The target is an L,D-TPase catalytic domain-containing protein from Alphaproteobacteria: MIIHVPNKNTLIIDEFKLKCSVGKSGLNSNKKEGDHSTPKGLFNLRKLYFRKDRVGIPKCKINKKIIEQDMAWCDDPKHKKYNEEITTNNKNFRENLHRKDHKYDYIISISHNEKKTPGKGSAVFIHLTDDYKPTAGCVTLKKKDFEILLKLIDKKTKIKIG

The starting design is an 84-residue minibinder: MKLVEIIDLGDEYLKARIVEVKGSNGNTRYRLVAAVKDEETGEVTNSSLVYRYSSDEEVKMSEEESLRIAREKAEYLRSLLLGN

Predicted structure:
Amino acid sequence: MIIHVPNKNTLIIDEFKLKCSVGKSGLNSNKKEGDHSTPKGLFNLRKLYFRKDRVGIPKCKINKKIIEQDMAWCDDPKHKKYNEEITTNNKNFRENLHRKDHKYDYIISISHNEKKTPGKGSAVFIHLTDDYKPTAGCVTLKKKDFEILLKLIDKKTKIKIG
Amino acid sequence: MKLVEIIDLGDEYLKARIVEVKGSNGNTRYRLVAAVKDEETGEVTNSSLVYRYSSDEEVKMSEEESLRIAREKAEYLRSLLLGN
Repeated sequence: MIIHVPNKNTLIIDEFKLKCSVGKSGLNSNKKEGDHSTPKGLFNLRKLYFRKDRVGIPKCKINKKIIEQDMAWCDDPKHKKYNEEITTNNKNFRENLHRKDHKYDYIISISHNEKKTPGKGSAVFIHLTDDYKPTAGCVTLKKKDFEILLKLIDKKTKIKIG
Repeated sequence: MKLVEIIDLGDEYLKARIVEVKGSNGNTRYRLVAAVKDEETGEVTNSSLVYRYSSDEEVKMSEEESLRIAREKAEYLRSLLLGN
């Protein structure tokens, strides 16, 4: 199965479509770190990260991981853990996964820039929207739409952006 | 937009709705839209999930055929959700 994001506001899964939001600079085949674009490409889905204290343990067929208070995502292109999950209490990290808002109650990590090419971008996720406001590069859905997505995906599911 | 039918998806909080819509030429069509019931408040809010018609399907589809397809796709969605 392929999830398709053909434009700024549509996510297609199977024979259905959902409303989404993307990076405020739109879809971009040459994404760079901090350009507020969502990268075009074909990506694998990797893990569902979730706030067990907020959403319980979701049923889904991809690998799952509980978001703990010390979990973050490294967005420093000079770091050997660039574009990876890390454990830290350093509040100066940009992408803390344990947030006070609800945007990261669910996160699906994708295979964008898994090679960790410096400056090509990091922390491109599928996560929850704040009233469809444009993002810094992620693809976002309303909570109930995200939960429908979780019921339909599996380990072989890919996302095509663009 | 007029609610015609509610179809149980096997999920307490997620329902399929078949709604009547009017085309620009006045033709009646039926569309599948999902709706979500809030467990705490009981309020029904729209999911954005809809069946994706092709452009050719939308142009050529009769009123009766659009209703049949909306029902068929609701049942298909139900089978996908229960198969997880």

The site has two neighboring parts. Target residues D14 to K19 offer an acidic loop, the ring of F16 and exposed strand backbone, which binder loop residues 48 to 52 follow. A target helix carrying K144, D145, I148, K151 and L152 mixes charges with hydrophobic surface, and the binder's second helix reaches both parts. All structures and binding effects here are computed, and none is measured. Each candidate is made from, and compared with, the best design so far, called the parent sequence.

Statement: Y51K/R52K would impair recognition of the target. True?

Prediction: Not true; recognition stays about steady. The binder adopts a different pose, in which K51 forms a salt bridge with target E15, replacing the tyrosine's contacts with target E15 and F16. K52 loses the arginine's contact with target I12 and its backbone hydrogen bond to target E15. The new charge pair may offset these losses. The parent sequence is unchanged.

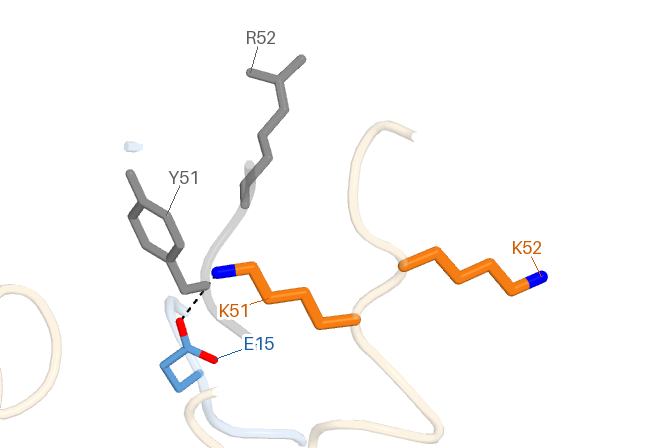
Y51K/R52K near target E15, with the old binder laid onto the new pose, old side chains in gray, new ones in orange and the target residue in blue. Here and below, any dashes link polar atoms that lie close in one sampled model; the description keeps to bonds found in a majority of the models.

Could D11A/R52I cost the binder some of its grip on the target?

Prediction: Yes, the grip loosens greatly. The candidate cannot be placed reliably and is dropped. Alanine cannot keep the salt bridge from binder D11 to target K151, and isoleucine, branched close to the backbone, may disturb the pairing with target E15. Either mutation could be responsible.

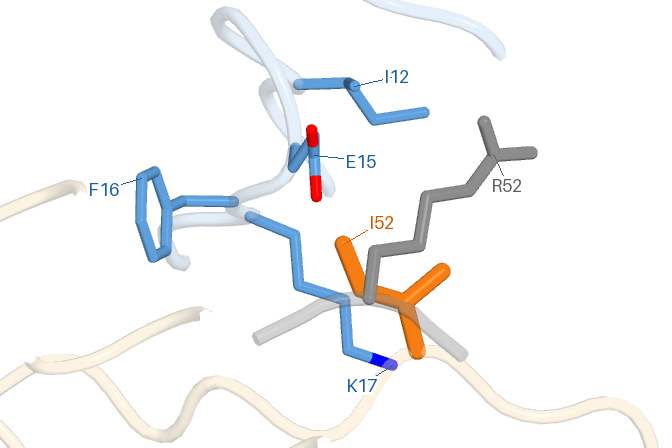
R52I laid onto the parent's pose, with target I12, E15, F16 and K17.

Does L32W/R52I strengthen or weaken the complex with the target?

Prediction: It weakens it severely. Again no dependable pose emerges, and the parent sequence stays. Binder L32 only grazes target F16, and a bulky tryptophan may not fit there. Suspicion falls on R52I, shared with the previous candidate, although it is not tested alone.

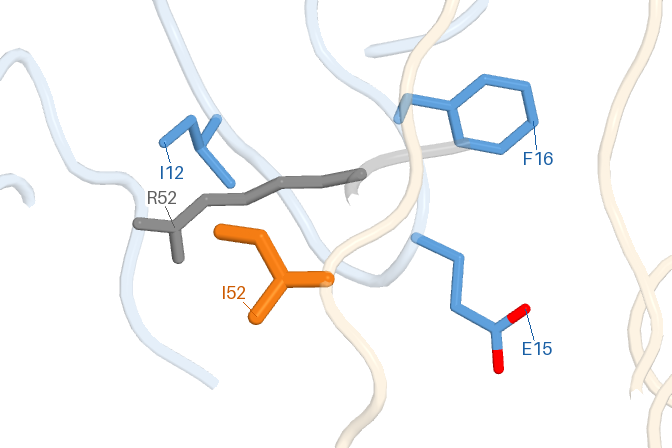
R52I with target I12, E15 and F16.

Give a verdict on R52H/L81I: tighter, looser, or same binding?

Prediction: Tighter. Binder H52 keeps the backbone hydrogen bond to target E15 and lies against target F16 and K17 instead of I12. Binder I81 just brushes target L152, whereas leucine rests on both K151 and L152. The histidine's new contacts may outweigh that loss, but the two effects cannot be separated. Both mutations enter the parent sequence.

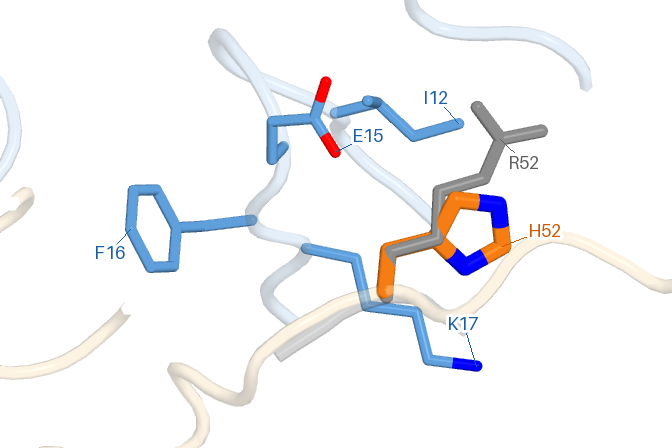
R52H with target I12, E15, F16 and K17.

Is the interaction with the target likely to be reinforced by Y51R/I81L?

Prediction: No, it is likely to be badly undermined. The pose becomes uncertain, and neither mutation is kept. I81L merely restores the starting residue, which points to the loss of the Y51 ring from target E15 and F16. Yet lysine at 51 is tolerated alongside R52K in another pose, so losing the ring is not a full explanation.

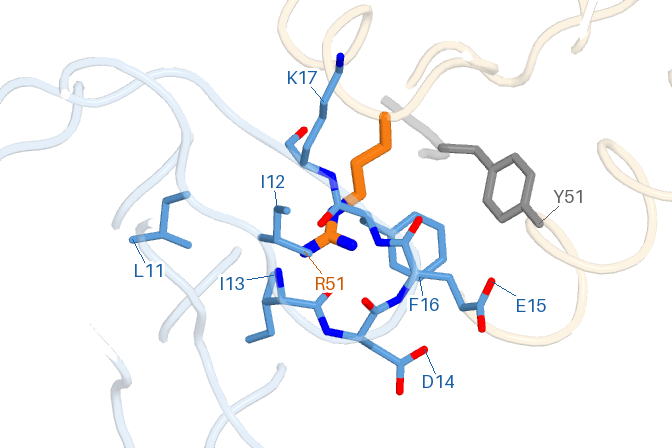
Y51R laid onto the parent's pose, with target residues L11 through K17.

Statement: L49Y/N84D would impair recognition of the target. True?

Prediction: True, recognition would be impaired. Binder L49 nestles among target F16, L18 and I148, while the larger, more polar tyrosine meets E15 and F16 in a shifted pose. Binder L14, L32 and V36 lose their contacts, suggesting that the ring fits poorly. D84 also gives up the asparagine's contacts with target K61 and K151, including a hydrogen bond. The parent sequence stands.

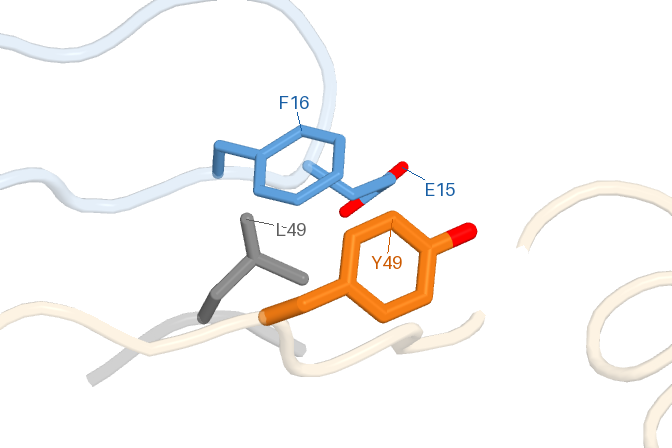
L49Y with target E15 and F16, the old binder laid onto the new pose.

Could V44F/Y76R cost the binder some of its grip on the target?

Prediction: No, the grip tightens greatly. At binder position 76, a hydrogen bond to target D14 becomes a salt bridge, while contact with target F16 survives. Binder D11, K73 and I81 also gain packing against target K151, E15 and L152, respectively. Position 44 makes no lasting target contact before or after, so a positive charge beside the acidic loop is the likelier cause, though unproven. Both mutations are carried forward.

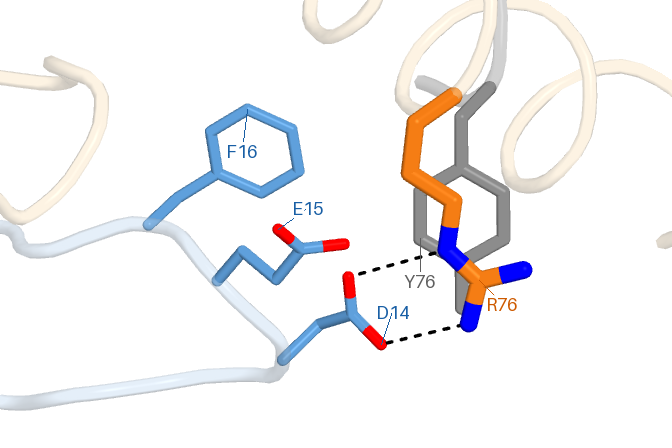
Y76R with target D14, E15 and F16.

Does Y13D/H52R strengthen or weaken the complex with the target?

Prediction: It strengthens it. Binder R52 reaches target I12 again while keeping the histidine's contact with target K17 and the backbone bond to E15. Binder D13 lightly touches target K151, where tyrosine has no stable contact, and may add some charge attraction. Since swaps in both directions at 52 accompany gains, arginine cannot simply be ranked above histidine. This candidate becomes the parent sequence.

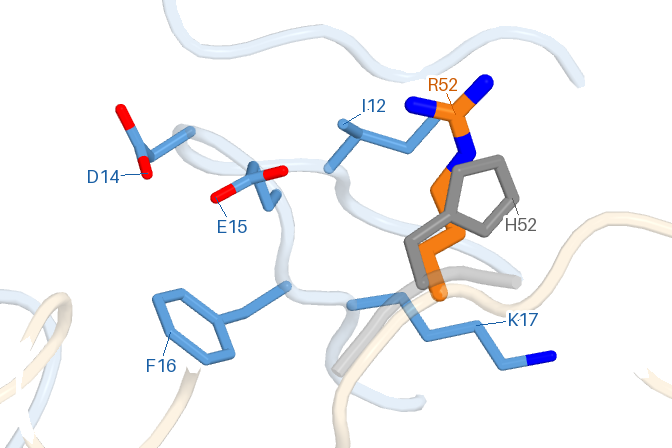
H52R with target I12 and D14 through K17.

Give a verdict on D38E/S47D: tighter, looser, or same binding?

Prediction: Much looser. In the parent, binder D38 skims target K144, and S47 skims target K144, D145 and I148. The candidate sits differently, with neither new residue holding a contact. D47 might be repelled by target D145, but such faint original contacts hardly explain so large a loss. Both mutations are discarded.

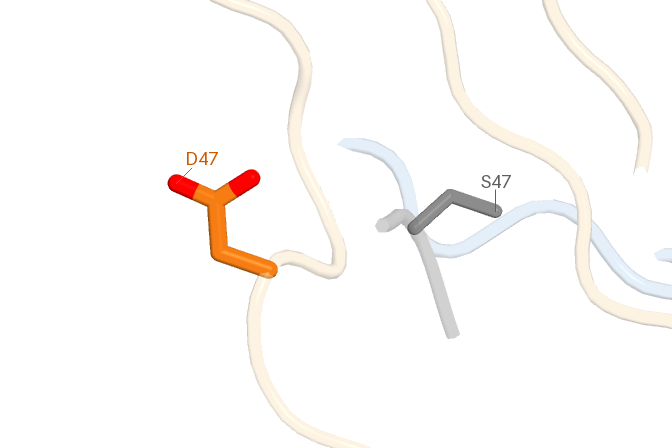
S47D, with the old binder laid onto the new pose and no target residue near enough to draw.

Is the interaction with the target likely to be reinforced by S48N/L49Y?

Prediction: No, it is likely to be greatly undermined. Binder S48 links both parts of the site through hydrogen bonds to target D145 and the backbone of K19. In the candidate's altered pose, N48 has no regular partner, and Y49 leaves the leucine's hydrophobic patch to graze target K17. As before, tyrosine seems a poor fit at 49. The parent sequence is retained.

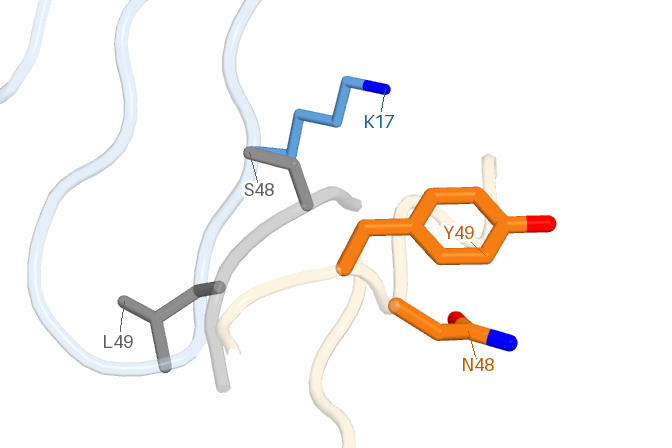
S48N/L49Y with target K17, the old binder laid onto the new pose.

Statement: D38Q/Y51F would impair recognition of the target. True?

Prediction: True, recognition would be impaired. Binder Q38 still brushes target K144, and F51 still lies against target E15 and F16, so the mutated residues' contacts do not explain the result. Nearby, however, binder V50 loses its packing with target K17, and R52 loses its backbone bond to target E15. Removing the tyrosine hydroxyl may subtly reposition the loop. Neither mutation is kept.

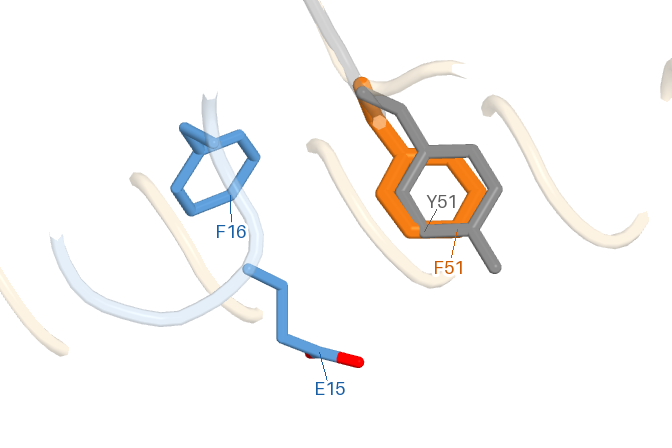
Y51F with target E15 and F16.

Could S48N/V50E cost the binder some of its grip on the target?

Prediction: Yes, the grip loosens. Binder N48 keeps hydrogen bonding to target D145 but lets go of K19. Binder E50 retains the backbone bond to target K17, yet loses the valine's packing and forms no salt bridge with that lysine. Binder Y51 also slips away from target E15. Compact side chains may suit this stretch better, and the parent sequence keeps them.

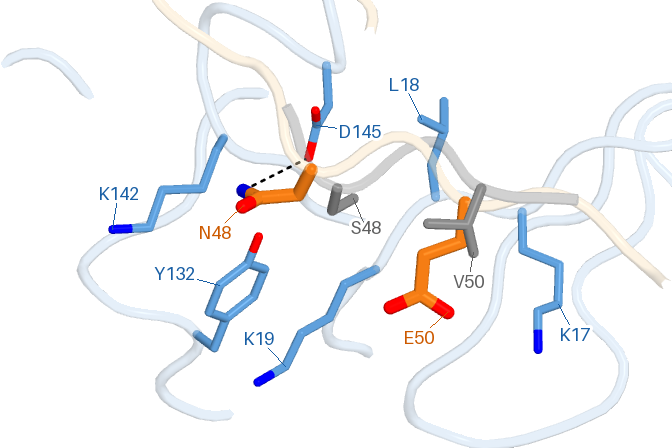
S48N/V50E with target K17, L18, K19, Y132, K142 and D145.

Does K37D/I81W strengthen or weaken the complex with the target?

Prediction: It weakens it sharply. No trustworthy pose results, and the candidate is set aside. Binder I81 fits against target K151 and L152, where tryptophan may be too large. K37D reverses a charge at the fringe of the interface near target K144, and its share in the loss is unknown.

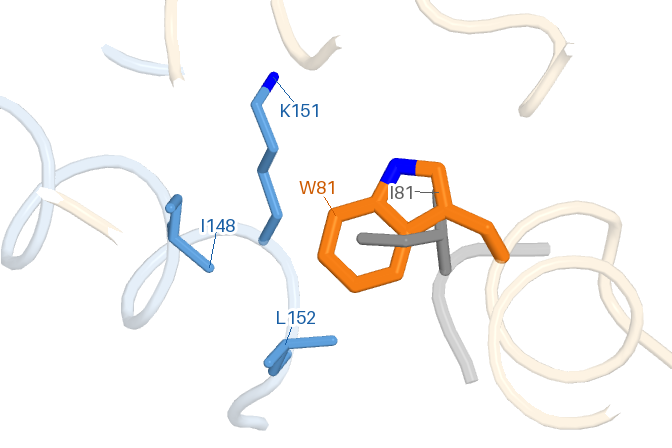
I81W laid onto the parent's pose, with target I148, K151 and L152.

Give a verdict on D11G/A34G: tighter, looser, or same binding?

Prediction: Far looser. The binder's placement is unresolved. Glycine at 11 removes the side chain that lies along target K151 and pairs with its charge. Binder A34 has only marginal contact with target I148, but glycine there could destabilize the binder's third strand. The parent sequence remains.

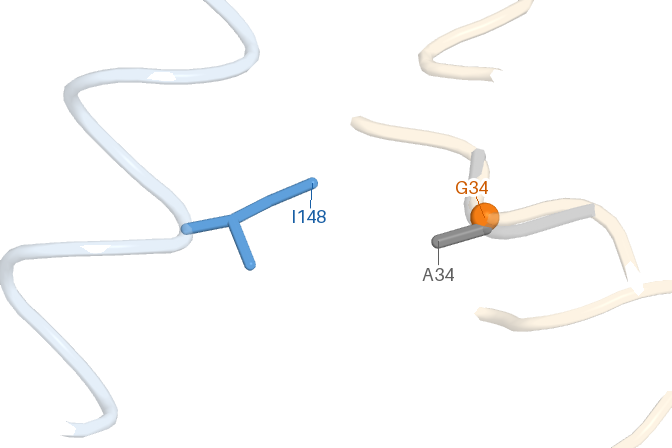
A34G laid onto the parent's pose, with target I148.

Is the interaction with the target likely to be reinforced by V50G/R76E?

Prediction: No, it is likely to be undermined. Binder E76 replaces a salt bridge with a negative charge near target D14 and E15, which probably repel it. G50 keeps the backbone bond to target K17 but has no side chain to rest against it. Binder L49 gains a backbone hydrogen bond to target D145, but R52 loses its own to target E15, and binder K73 and I81 lose some packing. The mutations are not adopted.

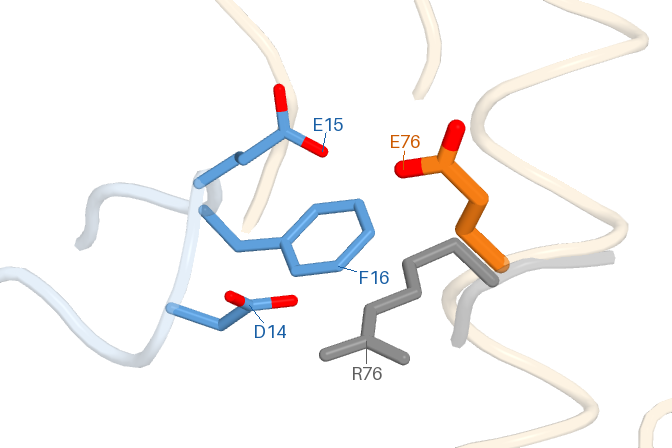
R76E with target D14, E15 and F16.

The best design overall carries Y13D/V44F/Y76R/L81I and is predicted to bind far better than the start: MKLVEIIDLGDEDLKARIVEVKGSNGNTRYRLVAAVKDEETGEFTNSSLVYRYSSDEEVKMSEEESLRIAREKAERLRSLILGN

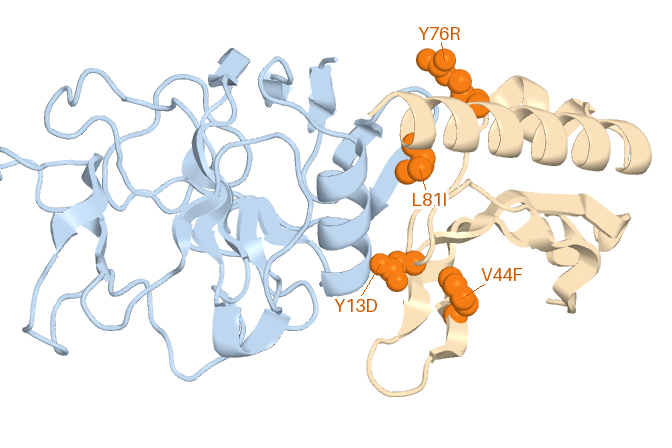
The whole final complex, with the target in pale blue, the binder in pale orange and side chains that differ from the start as orange spheres.

The predictions favor a binder whose loop pairs with the backbone of target K17 and E15 through positions 50 and 52. Along that loop, they favor a small hydrogen-bonding serine at 48 between target K19 and D145, leucine at 49 against target F16, L18 and I148, valine at 50, tyrosine at 51, and arginine or histidine at 52. Around it, charges complement the target: binder K73 and R76 face target E15 and D14, and binder D11 faces target K151. Aliphatic side chains at binder positions 77, 80 and 81 cover target F16 and L152.

Because the mutations come in pairs, the cautions are inferences. The predictions disfavor designs with large aromatics at binder positions 32, 49 or 81, acids at 47 or 76, asparagine at 48, arginine at 51, isoleucine at 52, or glycine at 11, 34 or 50.